Engineer: The target is a thioredoxin domain-containing protein: MKKLENYEQILNKIKEEEYFLLYVSMNNCSVCQVDMPKVEKIVNEQNFPAYHIEASEIPEAVGQLNLFSVPVVILFYEGKEIHRQAKIIDFEELNYRIEQISENK

The starting nanobody is: EVQLVESGGGLVQPGGSLRLSCAASGFTISTNLMAWYRQAPGKGRELVAGITVKGRTSYADSVKGRFTISRDNAKNTLYLQMNSLRPEDTAVYYCAAILFDPPTLDIIVHWGQGTLVTVSS

Predicted starting complex, target first:
């Protein structure tokens, strides 16, 4: 997953991409490190655009995206958040949601 | 107990300078995301400046080139140098710490009590 470096880049992806996944992690989060490759596998198998951010590097994202915990996965469709999971990610549910988006293009 | 104590606010004329300090206790600023926010009367809090663990800084467009965020890790203190102050910079300035709690996976924002900056003739 390509890393975004600031909040402006996140806003640009929301405006530019028809759909994508945002993966949110924090420094010192071992669960985030374990889950990231699992999310990567799903998005790669589905050819789904995905980006990750390190919330400890982007203070504006914490408030603007309502980040109260990590890890977080957020699915955006046509500039709007349509799905979110936090802390404990259900990878079967995530894969299903991504399939739904991909099929409904 | 996490504490953030701001100081250095006051009344200053347009074009003047102030340096804000935020003394932190109960945690280490060097391992956490730190920021300055401000709140003008009747408005919401807005981000002014941030500094990451690696020392990368960011600024609101309205203060770029005039304000500088910095920290002294040995003193556990965050700073905001404010130059070329304008009346629109009048606000209560808040120090913020954005902490991650690994056992709970929570992100917790701690705020100071604020220090008032008034820019007026």
């Amino acid at each position: 997953m390509k890393k975004l470096e600031n909040y402006e880049q996140i806003l640009n992806k929301i405006k530019e991409e028809e759909y994508f996944l945002l993966y949110v992690s924090m420094n010192n989060c071992s669960v985030c490190q374990v889950d990231m490759p699992k999310v990567e596998k799903i998005v790669n198998e589905q050819n789904f655009p995905a980006y990750h951010i390190e919330a400890s590097e982007i203070p504006e994202a914490v408030g603007q995206l309502n980040l109260f915990s990590v890890p977080v996965v957020i699915l955006f469709y046509e500039g709007k958040e349509i799905h979110r999971q936090a802390k404990i990610i259900d990878f079967e549910e995530l894969n299903y949601r991504i399939e739904q988006i991909s099929e409904n293009k | 107990e996490v504490q953030l104590v701001e100081s250095g606010g006051g009344l200053v004329q347009p074009g003047g300078s102030l340096r804000l300090s935020c003394a932190a206790s109960g945690f280490t600023i060097s391992t956490n995301l730190m920021a300055w926010y401000r709140q003008a009367p009747g408005k919401g809090r807005e981000l002014v400046a941030g500094i990451t663990v690696k020392g990368r800084t960011s600024y609101a467009d309205s203060v770029k080139g005039r304000f500088t965020i910095s920290r002294d890790n040995a003193k556990n203190t965050l700073y905001l140098q404010m130059n070329s102050l304008r009346p629109e910079d009048t606000a209560v300035y808040y120090c913020a710490a954005i902490l991650f709690d690994p056992p709970t996976l929570d992100i917790i924002v701690h705020w100071g009590q604020g220090t008032l900056v008034t820019v007026s003739s």

How does it sit?

Analyst: Every structure and binding outcome here comes from a prediction model, not from measurement. Numbering is sequential along each chain, with no antibody scheme.

The binder's Leu33 in CDR1, framework Leu47, Thr52 in CDR2 and Ile98 in CDR3 gather around the target's stretch from Ser56 to Val62. Further along CDR3, Phe100 lies against target Met26, Cys29 and Val70. Binder Leu105 and Ile107 pair their backbones with target Val70 and Phe68, while Thr104 and Asp106 engage target Lys87.

Engineer: Does T52K+T104W+L105Y cost us anything in predicted binding?

Analyst: Yes, predicted binding falls sharply. Originally, Thr52 touches target Glu57, Thr104 makes a backbone hydrogen bond to target Lys87, and Leu105 rests against target Val31 and Lys87. The mutant cannot be placed reliably. The aromatic rings may crowd CDR3, but no single mutation can be blamed.

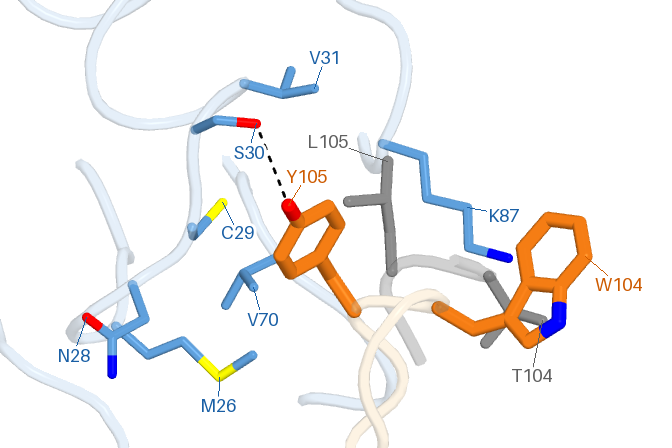
L105Y and T104W, with old side chains gray, new ones orange, and target residues including Val31, Val70 and Lys87 blue. Only one of the repeated predictions is pictured each time, with dashes for its possible hydrogen bonds; the description keeps to bonds found in a majority of the models.

Engineer: Should S58V be avoided?

Analyst: No, it boosts predicted binding. Ser58 in CDR2 only grazes target Pro59, whereas valine settles against it. A proline ring offers a nonpolar surface, which probably suits valine's methyl groups better than a hydroxyl. This mutant becomes the parent sequence, on which we now build.

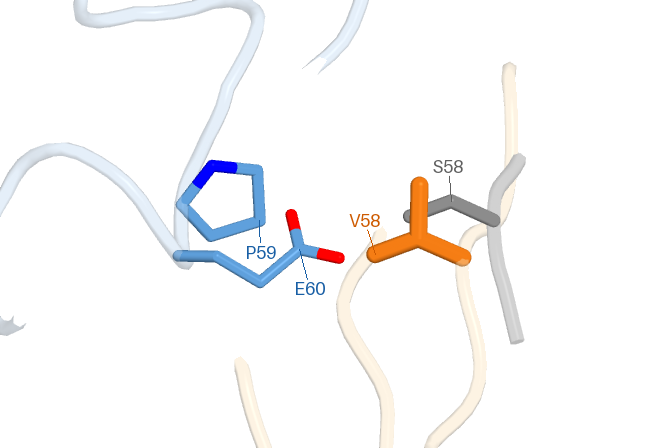
S58V beside target Pro59 and Glu60.

Engineer: True or false: L33I+R56N+I107W strengthens predicted binding.

Analyst: False; modelled binding gets far weaker, with no dependable arrangement. In the parent sequence, Leu33 meets target Ser56 and Pro59, Arg56 in CDR2 forms a salt bridge with target Glu57, and Ile107 nestles among target Met26, Leu67, Phe68 and Ser69. Tryptophan may be too large there, though its effect is not isolated.

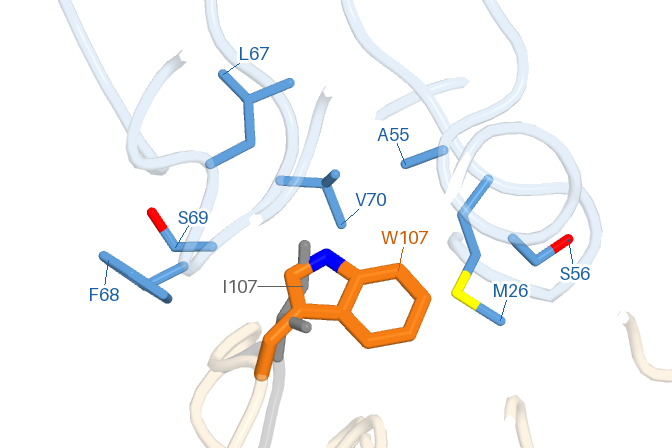
I107W with target Met26, Leu67, Phe68 and Ser69.

Engineer: Compared with the parent sequence, does V58L improve predicted binding?

Analyst: No, it is predicted to be on a par. Both side chains lie against target Pro59, so leucine's extra carbon seems to add nothing useful. Val58 stays.

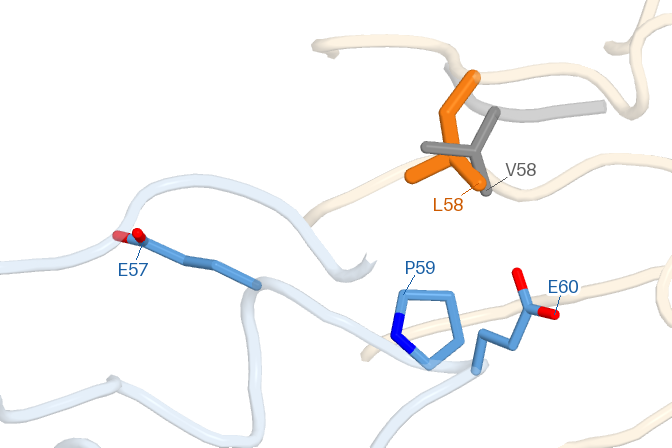
V58L near target Glu57, Pro59 and Glu60.

Engineer: Suppose L33Y were present. Would we expect a poorer binder?

Analyst: Yes, a poorer one is predicted. Tyrosine keeps the contact with target Pro59 but gives up Ser56. Binder Leu47 loses target Pro59 and Glu60, and binder Val58 also leaves Pro59. The binder's Val53 and Lys54 gain backbone hydrogen bonds to target Glu57, though Lys54 approaches the like-charged target Lys3. The larger ring appears to shift this whole face, so Leu33 stays.

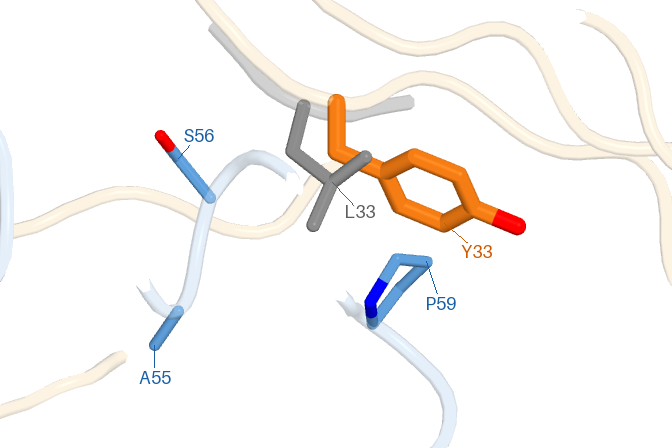
L33Y with target Ala55, Ser56 and Pro59.

Engineer: Does R56E do anything to binding at all?

Analyst: Not really, it is neutral in the prediction. Arg56 has its salt bridge with target Glu57 and hydrogen bonds to the backbones of target Glu5 and Glu57, while glutamate makes no lasting contact. Perhaps those bonds do little more than repay the cost of displacing water. The parent sequence keeps arginine.

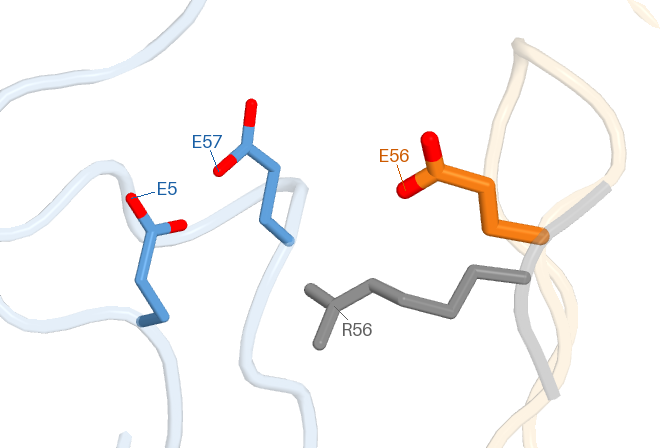
R56E near target Glu5 and Glu57.

Engineer: Does F100V cost us any predicted binding?

Analyst: Yes, computed binding weakens. Phe100 spans target Met26, Asn28, Cys29 and Val70, but valine reaches only Met26 and Val70. Binder Lys54 also moves near target Lys3. The short side chain probably covers too little of this patch, and Phe100 is retained.

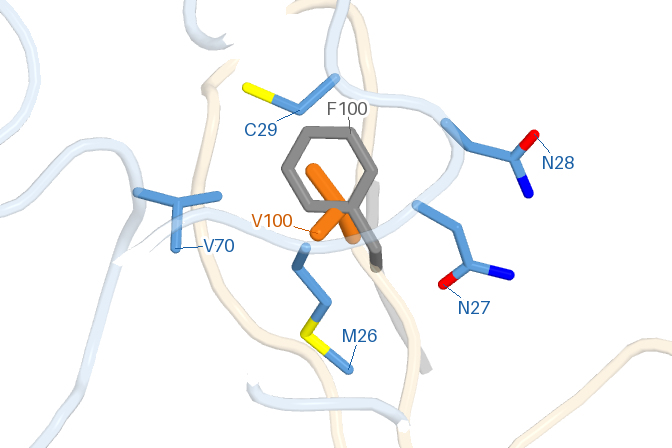
F100V with target Met26, Asn28, Cys29 and Val70.

Engineer: Should R56N+T104V+L105G be avoided?

Analyst: Yes, predicted binding drops steeply, and no trustworthy complex emerges. Glycine removes the side chain that meets target Val31 and Lys87, and may loosen the backbone paired with target Val70. Since binder position 56 tolerates glutamate, the CDR3 mutations are the likelier cause, but their effects cannot be separated.

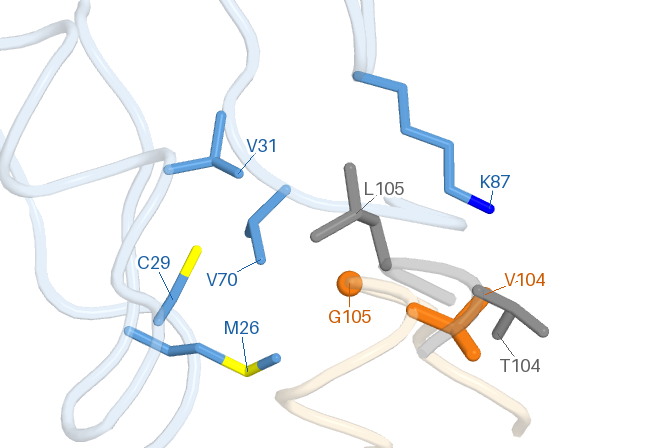
L105G and T104V with target Val31, Val70 and Lys87.

Engineer: True or false: V53I+V58T+F100L strengthens modelled binding.

Analyst: False; it is predicted to weaken. In CDR2, Ile53 brushes target Asn27 where valine has no stable contact, and Thr58 keeps target Pro59 while adding a hydrogen bond to Glu60. Leu100 loses target Asn28. Less coverage there, or a polar group beside target Pro59, could outweigh the new bond. The parent sequence stands.

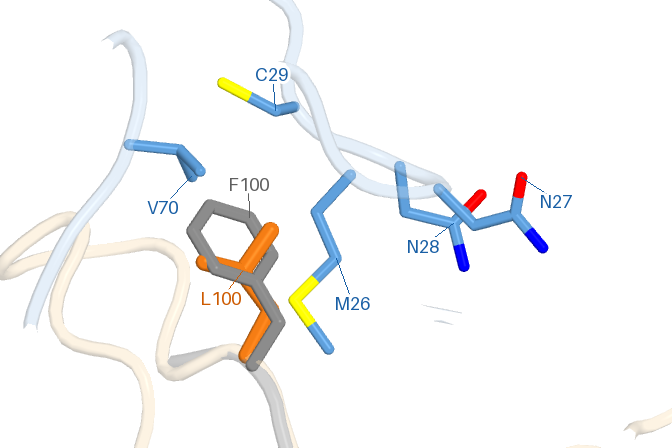
F100L near target Met26, Asn28, Cys29 and Val70.

Engineer: Against the parent sequence, does T52S show improved binding in the prediction?

Analyst: Yes, predicted binding improves. Serine keeps threonine's contact with target Glu57 and adds a hydrogen bond to it. Binder Lys54 now also leans on Glu57 and makes a backbone hydrogen bond to it, despite nearing target Lys3. Dropping a methyl group may let CDR2 settle closer. T52S joins S58V in the parent sequence.

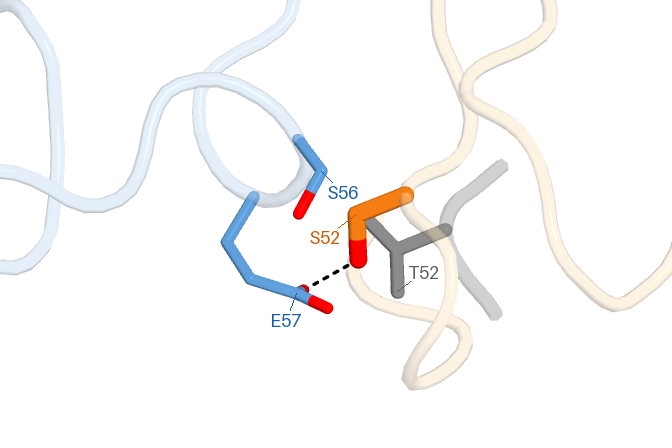
T52S beside target Ser56 and Glu57.

Engineer: Suppose V109T were present. Would the binder be expected to get poorer?

Analyst: No, it is predicted to be about as good as before. Val109 in CDR3 only skims target Val62, and the similarly shaped but polar threonine holds no contact, so there seems little to lose. Binder Val53 gains a backbone hydrogen bond with target Ser56, without evident benefit. Val109 stays.

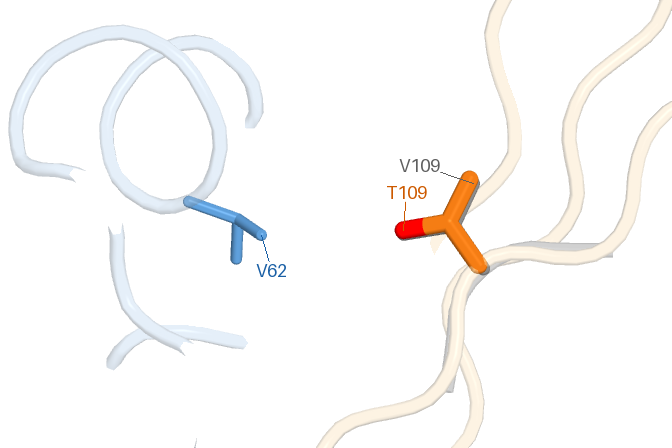
V109T near target Val62.

Engineer: Does L33D+V53Y+D106A affect binding at all?

Analyst: Yes, it greatly weakens predicted binding and leaves the docking uncertain. Asp33 puts a charge where leucine meets target Ser56 and Pro59, Tyr53 adds bulk where valine lightly touches target Asn27, Ser56 and Glu57, and Ala106 cannot form the salt bridge with target Lys87. Any of these could contribute, and none is kept.

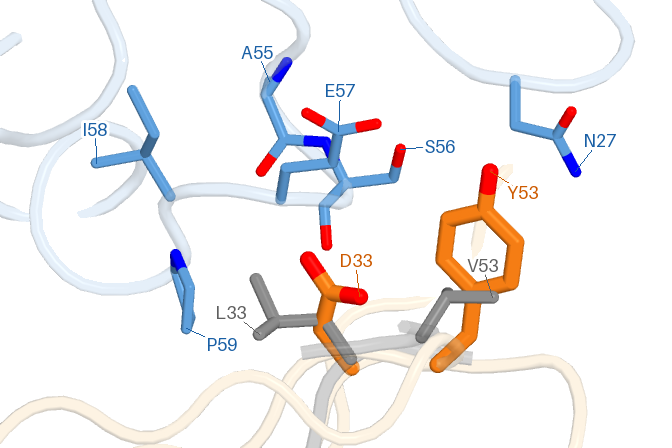
L33D and V53Y with target Asn27, Ser56, Glu57 and Pro59.

Engineer: Does G50A+R56L+I107R cost anything in modelled binding?

Analyst: Yes, a large loss is predicted, with no convincing placement. In the parent sequence, Gly50 in CDR2 just reaches target Pro59, and Arg56 now pairs with target Glu5. Ile107 sits among largely nonpolar target residues, including Met26, Val62 and Leu67. Burying arginine there is a plausible problem, though the other mutations may share the blame.

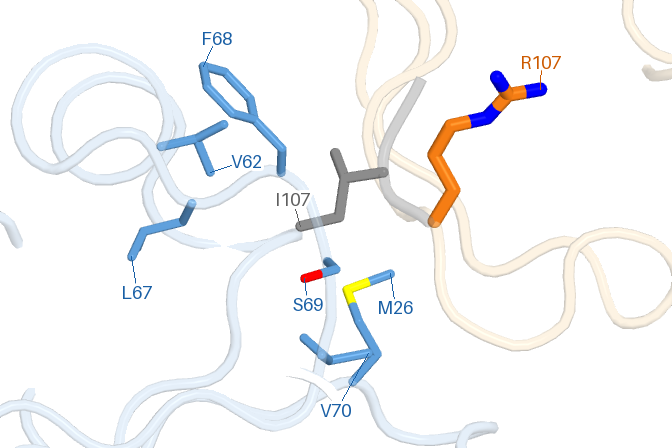
I107R with target Met26, Val62, Leu67 and Phe68.

Engineer: Should S52T+V53P+F100L be avoided?

Analyst: Yes, as a set it lowers predicted binding and is not kept. Thr52 retains the hydrogen bond to target Glu57 and adds Pro59, Pro53 sits more firmly than valine on target Ser56 and Glu57, and Leu100 touches the same residues as phenylalanine. Binder Arg56 gains a bond to the backbone of target Glu57, while binder Leu47 loses target Glu60. These contacts do not clearly explain the decline.

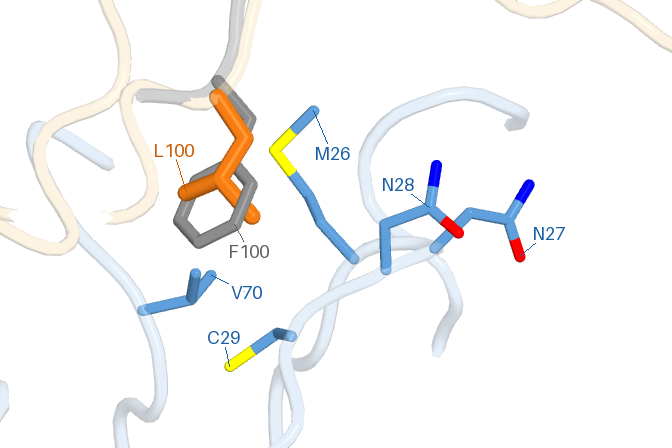
F100L alongside target Met26, Asn28, Cys29 and Val70.

Engineer: True or false: I51V strengthens predicted binding.

Analyst: False; computed binding is essentially unchanged. Either side chain at this CDR2 position makes only glancing contact with target Pro59, so trimming a carbon probably matters little. Binder Arg56 picks up target Asn6, but Ile51 stays.

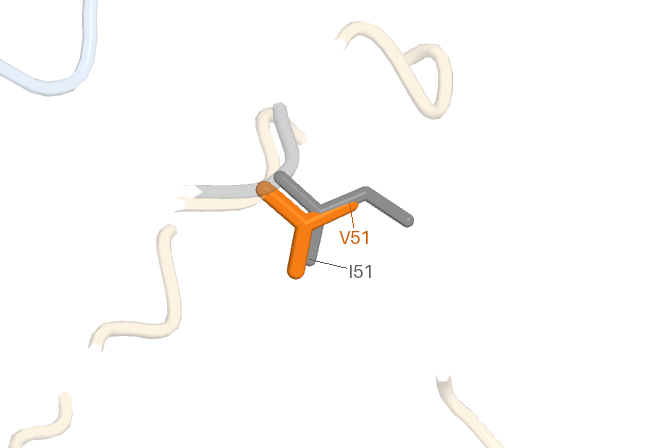
I51V, with no target residue close enough to be drawn.

Engineer: Does T104S improve predicted binding over the parent sequence?

Analyst: No, the two are predicted to be level. The hydrogen bond to target Lys87 survives, as suits a backbone interaction, and binder Val53 gains a backbone bond with target Ser56. Threonine's methyl group seems dispensable, though the parent sequence keeps it.

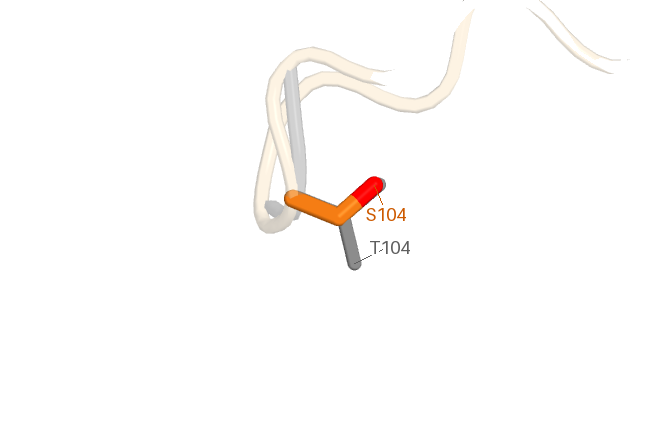
T104S, with no target residue within drawing range.

Engineer: Suppose S52T+V53P+I98V were present. Would we expect a poorer binder?

Analyst: No, a better one is predicted, and it becomes the parent sequence. Thr52 keeps its hydrogen bond to target Glu57 and reaches Pro59, while Pro53 turns a light touch on target Ser56 into firm contact. Val98 draws back from target Val62, and binder Arg56 bonds to the backbone of target Glu57. Proline may steady CDR2 in a useful shape. Yet S52T+V53P fares worse alongside F100L, so Leu100 may hurt, Val98 may help, or both.

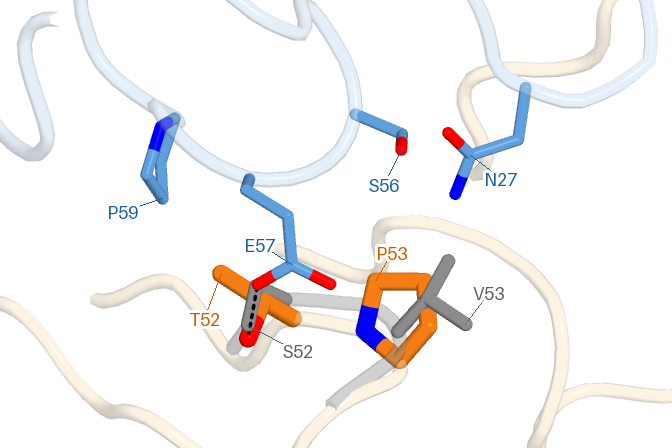
S52T and V53P with target Asn27, Ser56, Glu57 and Pro59.

Engineer: Does L33T+K54Y+F100S do anything to binding?

Analyst: Yes, predicted binding is far weaker, with no reliable fit. Small polar residues replace Leu33, against target Ser56 and Pro59, and Phe100, across the target's Met26 patch. Tyr54 removes a like charge near target Lys3 but replaces a residue that engages target Glu57. Lost nonpolar contact is a reasonable guess, without a single culprit established.

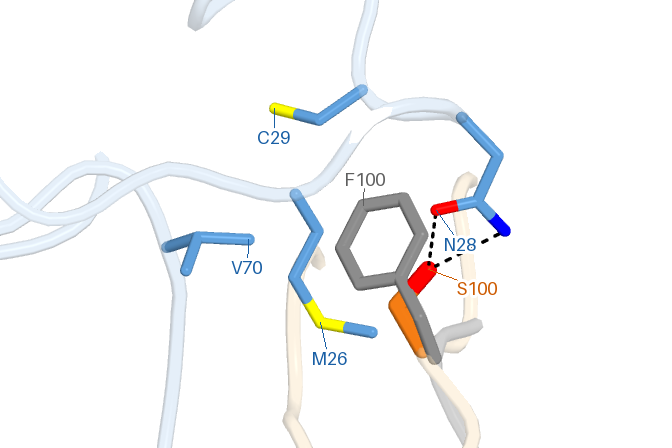
F100S with target Met26, Asn28, Cys29 and Val70.

Engineer: Which design ranks best overall?

Analyst: The one carrying V53P+S58V+I98V, with position 52 back at threonine. It has a confidently modelled interface and is predicted to bind far better than the start: EVQLVESGGGLVQPGGSLRLSCAASGFTISTNLMAWYRQAPGKGRELVAGITPKGRTVYADSVKGRFTISRDNAKNTLYLQMNSLRPEDTAVYYCAAVLFDPPTLDIIVHWGQGTLVTVSS

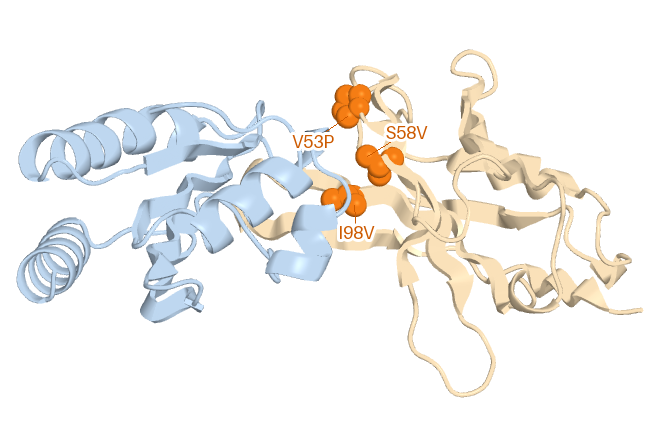
The whole final complex, with the target pale blue, the binder pale orange and side chains that differ from the start as orange spheres.

Engineer: What does this target want from a binder?

Analyst: The predictions favor moderately sized nonpolar side chains around target Pro59: the binder's Leu33, Leu47, and valine or leucine at 58. Beside target Ser56 and Glu57, they favor a small hydrogen-bonding residue at binder position 52, either serine, or threonine together with Pro53 and Val98.

In CDR3, they favor Phe100 across target Met26, Asn28, Cys29 and Val70. The best design also keeps aliphatic Leu105 and Ile107 with their backbone pairing, and acidic Asp106 opposite target Lys87, although those positions change only in combinations. Binder positions 51, 56, 104 and 109 each tolerate a single substitution.

The predictions argue against tyrosine at 33, against shrinking Phe100, and against combinations that put charge at 33 or 107, large rings at 105 or 107, or glycine at 105. Extra hydrogen bonds do not reliably improve predicted binding, especially when nonpolar contact is lost along the way.